Side-chain substitutions in a minibinder against Prevotella structural protein P5

The binder covers a surface of helices and loops on structural protein P5 from Prevotella sp. tf2-5, where nonpolar side chains lie among charged and polar ones. The target sequence may represent a single domain of the protein.

Target: MSTKKQARGLRNNNPLNIIKSKSQIWLGETNLGGETHFCQFSSMQYGFRAALKLLRTYYTKYGCITIRQIICRWAPETENQVEAYIKTVCRITQMGADVPLPPMKTETKIVWCELVLAMASVECGLSADDRDTLRYSVAKGWNMLF

Starting binder, 83 residues: MKKTKADKIDDQFIDWFLEYLFVDDPPDDPNTISKKAQITKAIKKEFKKFKKENGRDLKYFEKLKIALEVLKEEFPEENKKKQ

At the start, binder helix 1 lies against target Ile110, Glu114 and Arg135, helix 3 covers the region around target Met95 and Val111, and helix 4 reaches target Thr106 and Glu107. All structures and outcomes here are computed, and none has been checked by experiment. Each mutant is made from, and compared with, the best design so far, called the template.

(1) Phe17 to Tyr in helix 1, with Lys82 to Leu in helix 4, gives a better predicted binder. Tyr17 rests against target Ile110, which Phe only grazes. Leu82 stays against target Thr106 but gives up a backbone hydrogen bond to it and a salt bridge with Glu107. Binder Tyr20 also loses its backbone hydrogen bond to target Lys109. Improved packing may outweigh these losses, although neither substitution can be credited separately. Both enter the template.

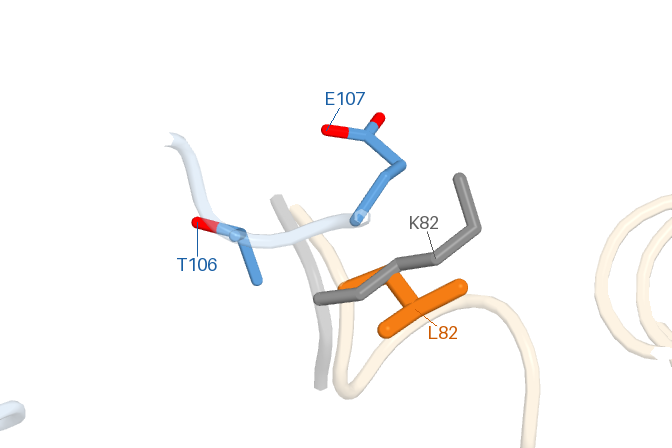
Lys82 to Leu beside target Thr106 and Glu107, with the old side chain gray, the new one orange and target residues blue. In every panel, a dashed line is a polar contact in that particular model; only those that persist from model to model count as bonds in the text.

(2) Tyr60 to Phe and Phe61 to Val, both in helix 3, cause a large predicted loss. Without its hydroxyl, residue 60 exchanges contact with target Met95 for Ile110 while keeping Val111. The short Val61 no longer holds against target Val99, Pro102 and Val111. Either change, or their combination, could be responsible, and the template is unchanged.

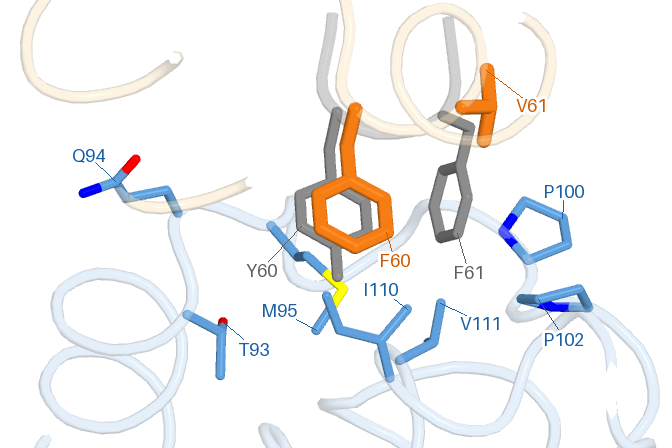
Tyr60 to Phe and Phe61 to Val, with target Met95, Pro102, Ile110 and Val111.

(3) Trp16 to Gln in helix 1 is predicted to boost binding. Both side chains lie against target Glu114 and Arg135, but in the mutant, binder Glu19 gains a salt bridge with Arg135. Removing the bulky indole may let these charged neighbors settle more favorably. Gln16 is carried forward.

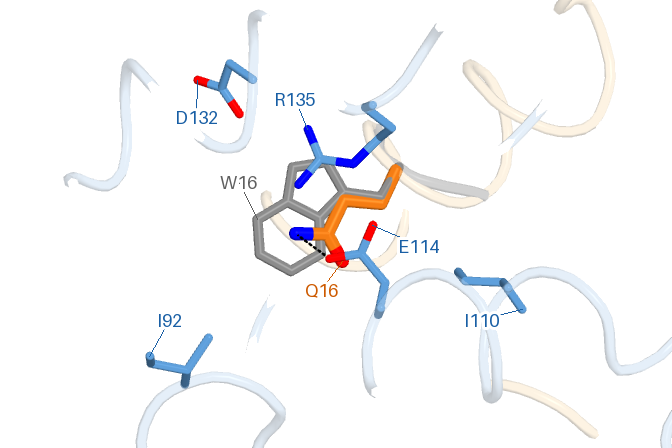
Trp16 to Gln, with target Ile110, Glu114 and Arg135.

(4) Glu19 to Phe in helix 1 brings a predicted gain. The salt bridge with target Arg135 disappears, and the ring lies against both Arg135 and Tyr136, while binder Gln16 shifts from target Arg135 to Ile110. Arginine and tyrosine offer flat surfaces to an aromatic ring, which may be worth more here than a charge pair. Phe19 joins the template.

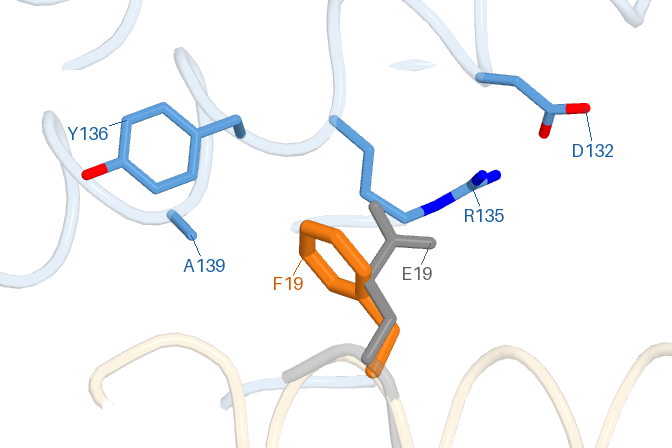
Glu19 to Phe, with target Arg135, Tyr136 and Ala139.

(5) Gln12 to Lys and Tyr17 to Phe, both in helix 1, leave predicted binding about the same. Gln12 only brushes target Ile92, and Lys12 places its positive charge near that of target Arg131. Binder residues 16 and 17 both loosen from target Ile110. Tolerance of Phe17 hints that Leu82 contributes to the gain in mutant 1, although neither mutant isolates it. The template keeps Gln12 and Tyr17.

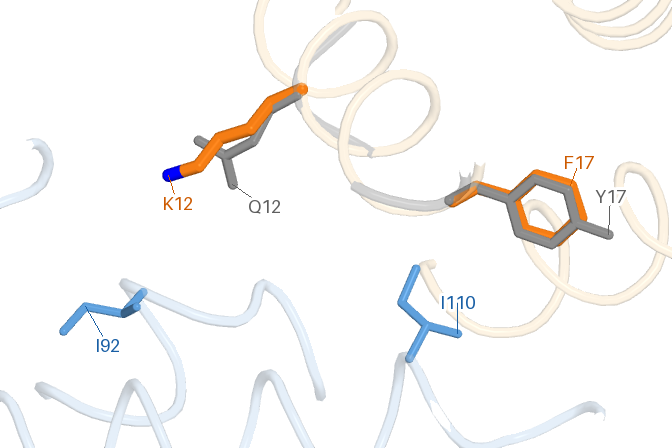
Tyr17 to Phe and Gln12 to Lys, with target Ile92 and Ile110.

(6) Ile9 to Leu in helix 1, with Phe47 to Tyr in helix 2, makes no appreciable difference to the prediction. Leu, similar in size to Ile, preserves the contact with target Gln94, and residue 47 has no consistent target partner in either form. Binder Gln16 and Tyr17 slip from target Ile110 at no evident cost. Neither substitution is retained.

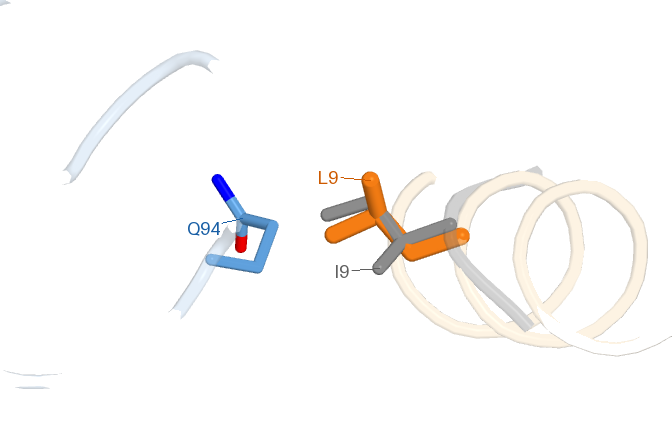
Ile9 to Leu beside target Gln94.

(7) Phe19 to Asp yields a poorer predicted binder. Asp forms a salt bridge with target Arg135 but loses Tyr136, and binder Gln16 leaves target Ile110. As with Glu, an acidic side chain seems a weaker match for this site than a ring spanning both target residues. Phe19 stays.

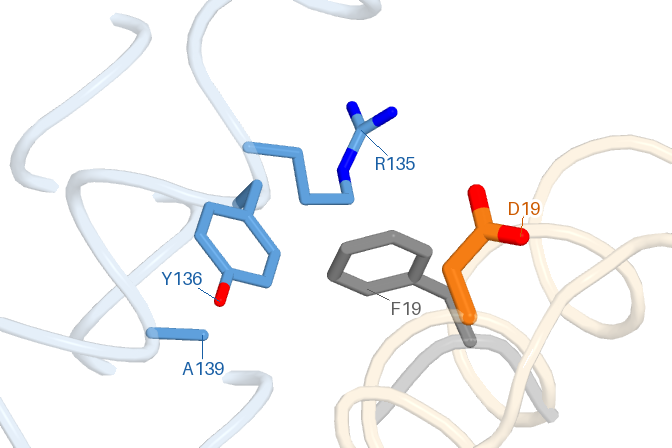
Phe19 to Asp, with target Arg135, Tyr136 and Ala139.

(8) Lys81 to Ser in helix 4 is predicted to be neutral. Either residue only skims target Thr106, so removing the long, charged side chain probably disturbs little. The template is unchanged.

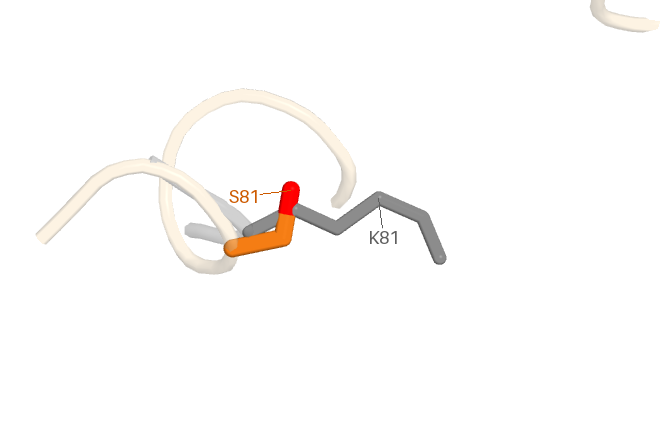
Lys81 to Ser, with no target residue near enough to be drawn.

(9) Leu68 to Lys in helix 3 produces neither a predicted gain nor a loss. Lys keeps the contact with target Glu107 and adds a salt bridge to it, while binder Leu82 parts from target Thr106. These effects may cancel, or the charge pair may add little in competition with water. Leu68 is kept.

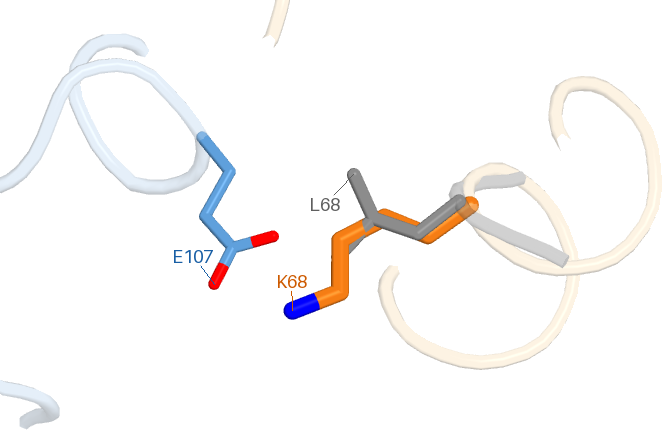
Leu68 to Lys beside target Glu107.

(10) Leu64 to Glu in helix 3 and Leu82 to Tyr in helix 4 are together predicted to diminish binding. Tyr82 meets target Thr106 and Glu107, as Leu82 does in this template. Residue 64 remains in marginal contact but now brings a negative charge near target Glu107 and the nonpolar Val111, and binder Leu68 loses its contact with Glu107. Repulsion is a plausible cause, though an effect of Tyr82 cannot be excluded. Both substitutions are dropped.

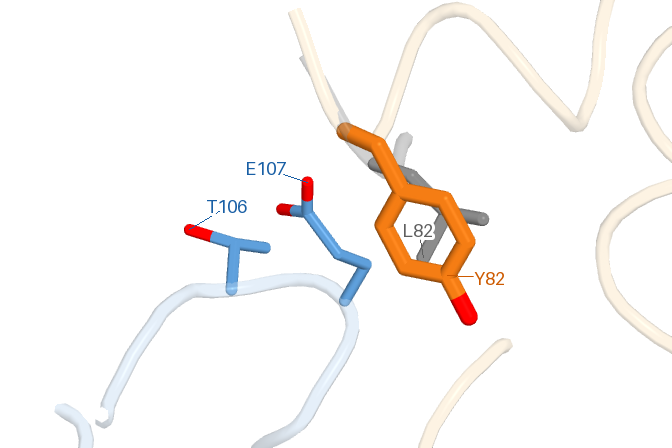
Leu82 to Tyr, with target Thr106 and Glu107.

(11) Phe61 to Ser leaves predicted binding essentially unchanged. The small polar side chain gives up the ring's contacts with target Val99, Pro102 and Val111. Losing such nonpolar packing would ordinarily be costly, so the contacts do not explain this result. The template retains Phe61.

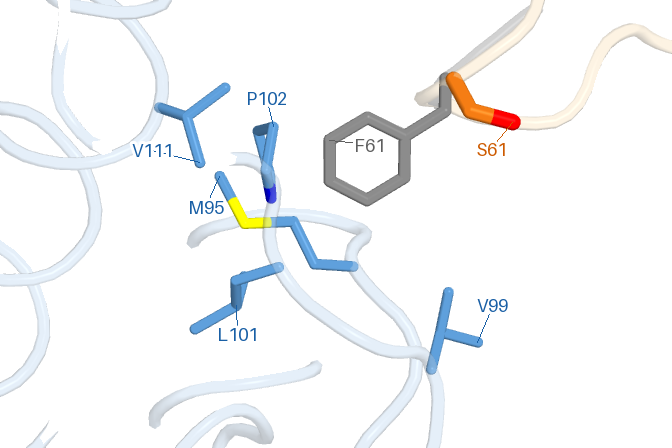
Phe61 to Ser, with target Val99, Pro102 and Val111.

(12) Gln16 to Leu gives a comparable predicted binder. Leu lacks the hydrogen bond that Gln makes to target Glu114, but still lies against that residue and trades Ile110 for Arg135. Binder Tyr60 gains contact with target Gln94, while binder Tyr17 loses target Ile110. The hydrogen bond appears dispensable, suggesting that the advantage over Trp lies in smaller size more than in polarity. Gln16 stays.

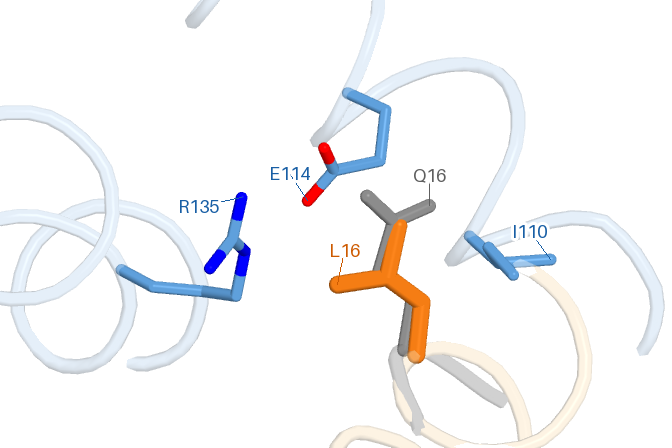
Gln16 to Leu, with target Ile110, Glu114 and Arg135.

(13) Lys81 to Gln has no clear effect on predicted binding. Like Lys and Ser, Gln makes only glancing contact with target Thr106, consistent with a peripheral position whose charge matters little. It is not adopted.

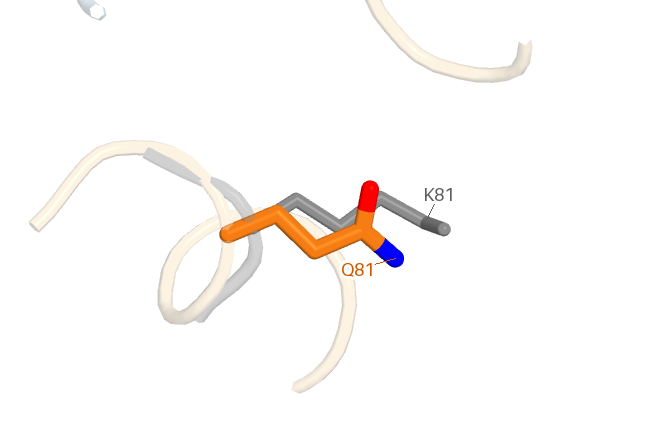
Lys81 to Gln, with no target residue within drawing range.

(14) Ile9 to Asn is level with the template in predicted binding. The amide stays against target Gln94 and adds a hydrogen bond to it. That bond may merely replace those both groups would make with water. Ile9 is retained.

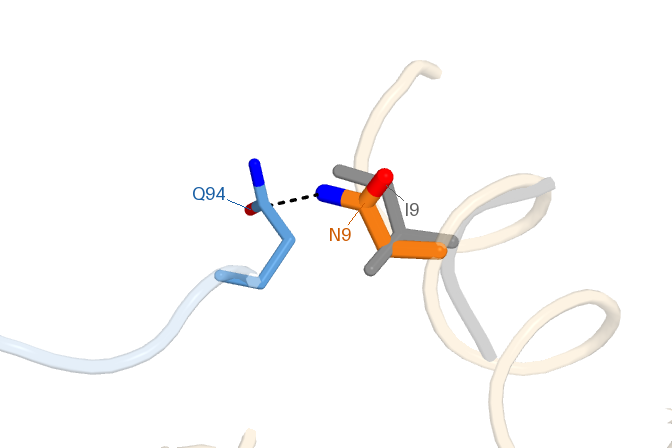
Ile9 to Asn beside target Gln94.

(15) Phe19 to Tyr is predicted to bind about as well as the template. The ring remains against target Arg135, and a hydrogen bond to the backbone of Tyr136 replaces the packing with that residue. Both aromatic side chains thus engage Arg135 and Tyr136 together, which neither acidic one does. The template keeps Phe19.

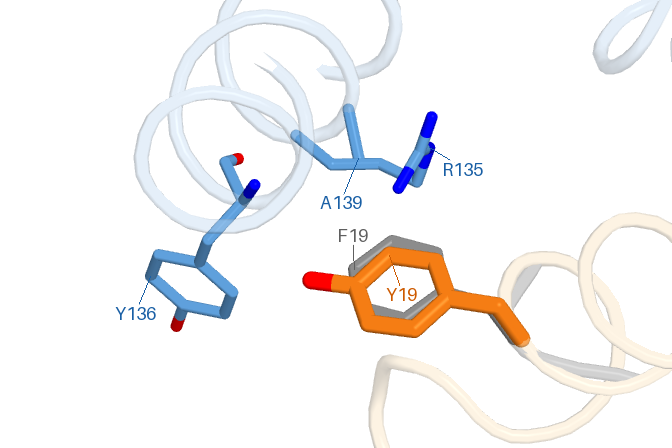
Phe19 to Tyr, with target Arg135, Tyr136 and Ala139.

(16) Phe61 to Val, on its own, scarcely alters predicted binding. Like Ser, Val loses the contacts with target Val99, Pro102 and Val111. The large predicted loss in mutant 2 therefore points to Tyr60 to Phe, or to the two substitutions acting together, with the caveat that the template has since changed at positions 16 and 19. Phe61 stays.

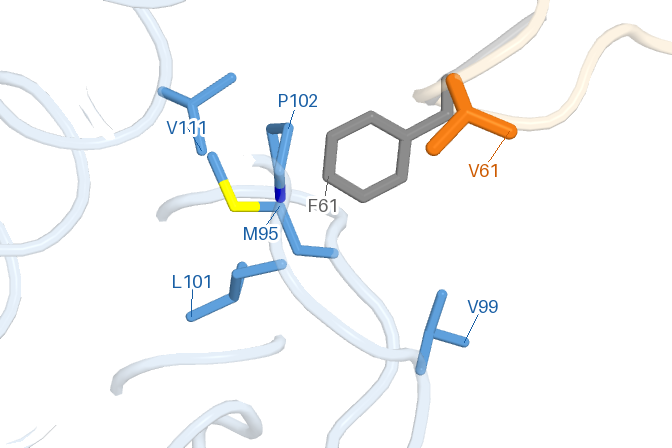
Phe61 to Val, with target Val99, Pro102 and Val111.

(17) Asp24 to Leu, in the loop after helix 1, is neutral in the prediction. Asp24 forms a salt bridge with target Lys140 in the starting design, but in the template it only grazes Asn143, as does Leu. So loose a contact probably discriminates little between side chains. The template is unchanged.

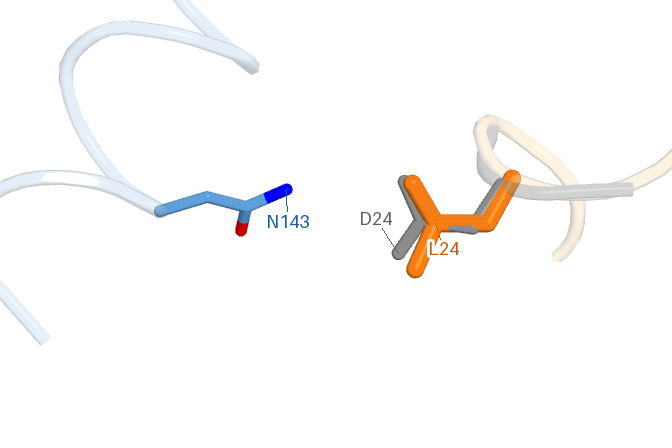
Asp24 to Leu beside target Asn143.

The best design overall is mutant 4, which carries Trp16 to Gln, Phe17 to Tyr, Glu19 to Phe and Lys82 to Leu. It is a far better predicted binder than the start, and its interface is modelled with confidence.

Final binder: MKKTKADKIDDQFIDQYLFYLFVDDPPDDPNTISKKAQITKAIKKEFKKFKKENGRDLKYFEKLKIALEVLKEEFPEENKKLQ

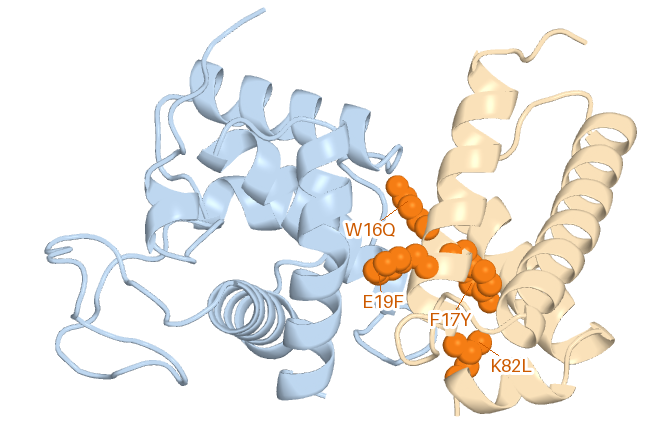
The final complex, with the target pale blue, the binder pale orange and side chains that differ from the start as orange spheres.

The predictions favor an interface built on binder helix 1. Tyr20 lies among target Lys109, Ile110, Cys113, Arg135 and Ala139 and hydrogen-bonds to Glu114. Binder Phe13 adds contact with target Ile110, and Val23, in the following loop, with target Tyr136 and Ala139. These three binder residues are never varied, so their importance is inferred from structure alone. The clearest preferences are for Phe or Tyr at position 19, facing target Arg135 and Tyr136, and for a medium-sized side chain such as Gln or Leu at position 16. Tyr17 and Leu82 are favored as a pair, although Tyr17 may be dispensable. In helix 3, Tyr60 is best preserved against target Met95 and Val111, whereas binder positions 9, 24, 61, 68 and 81 each tolerate quite different side chains.

The predictions disfavor Trp at position 16, an acidic residue at position 19, Phe60 combined with Val61, and Glu64 combined with Tyr82. An added salt bridge at position 68 or hydrogen bond at position 9 brings no predicted gain, which suggests that side-chain size and fit along helix 1 deserve attention before extra polar contacts.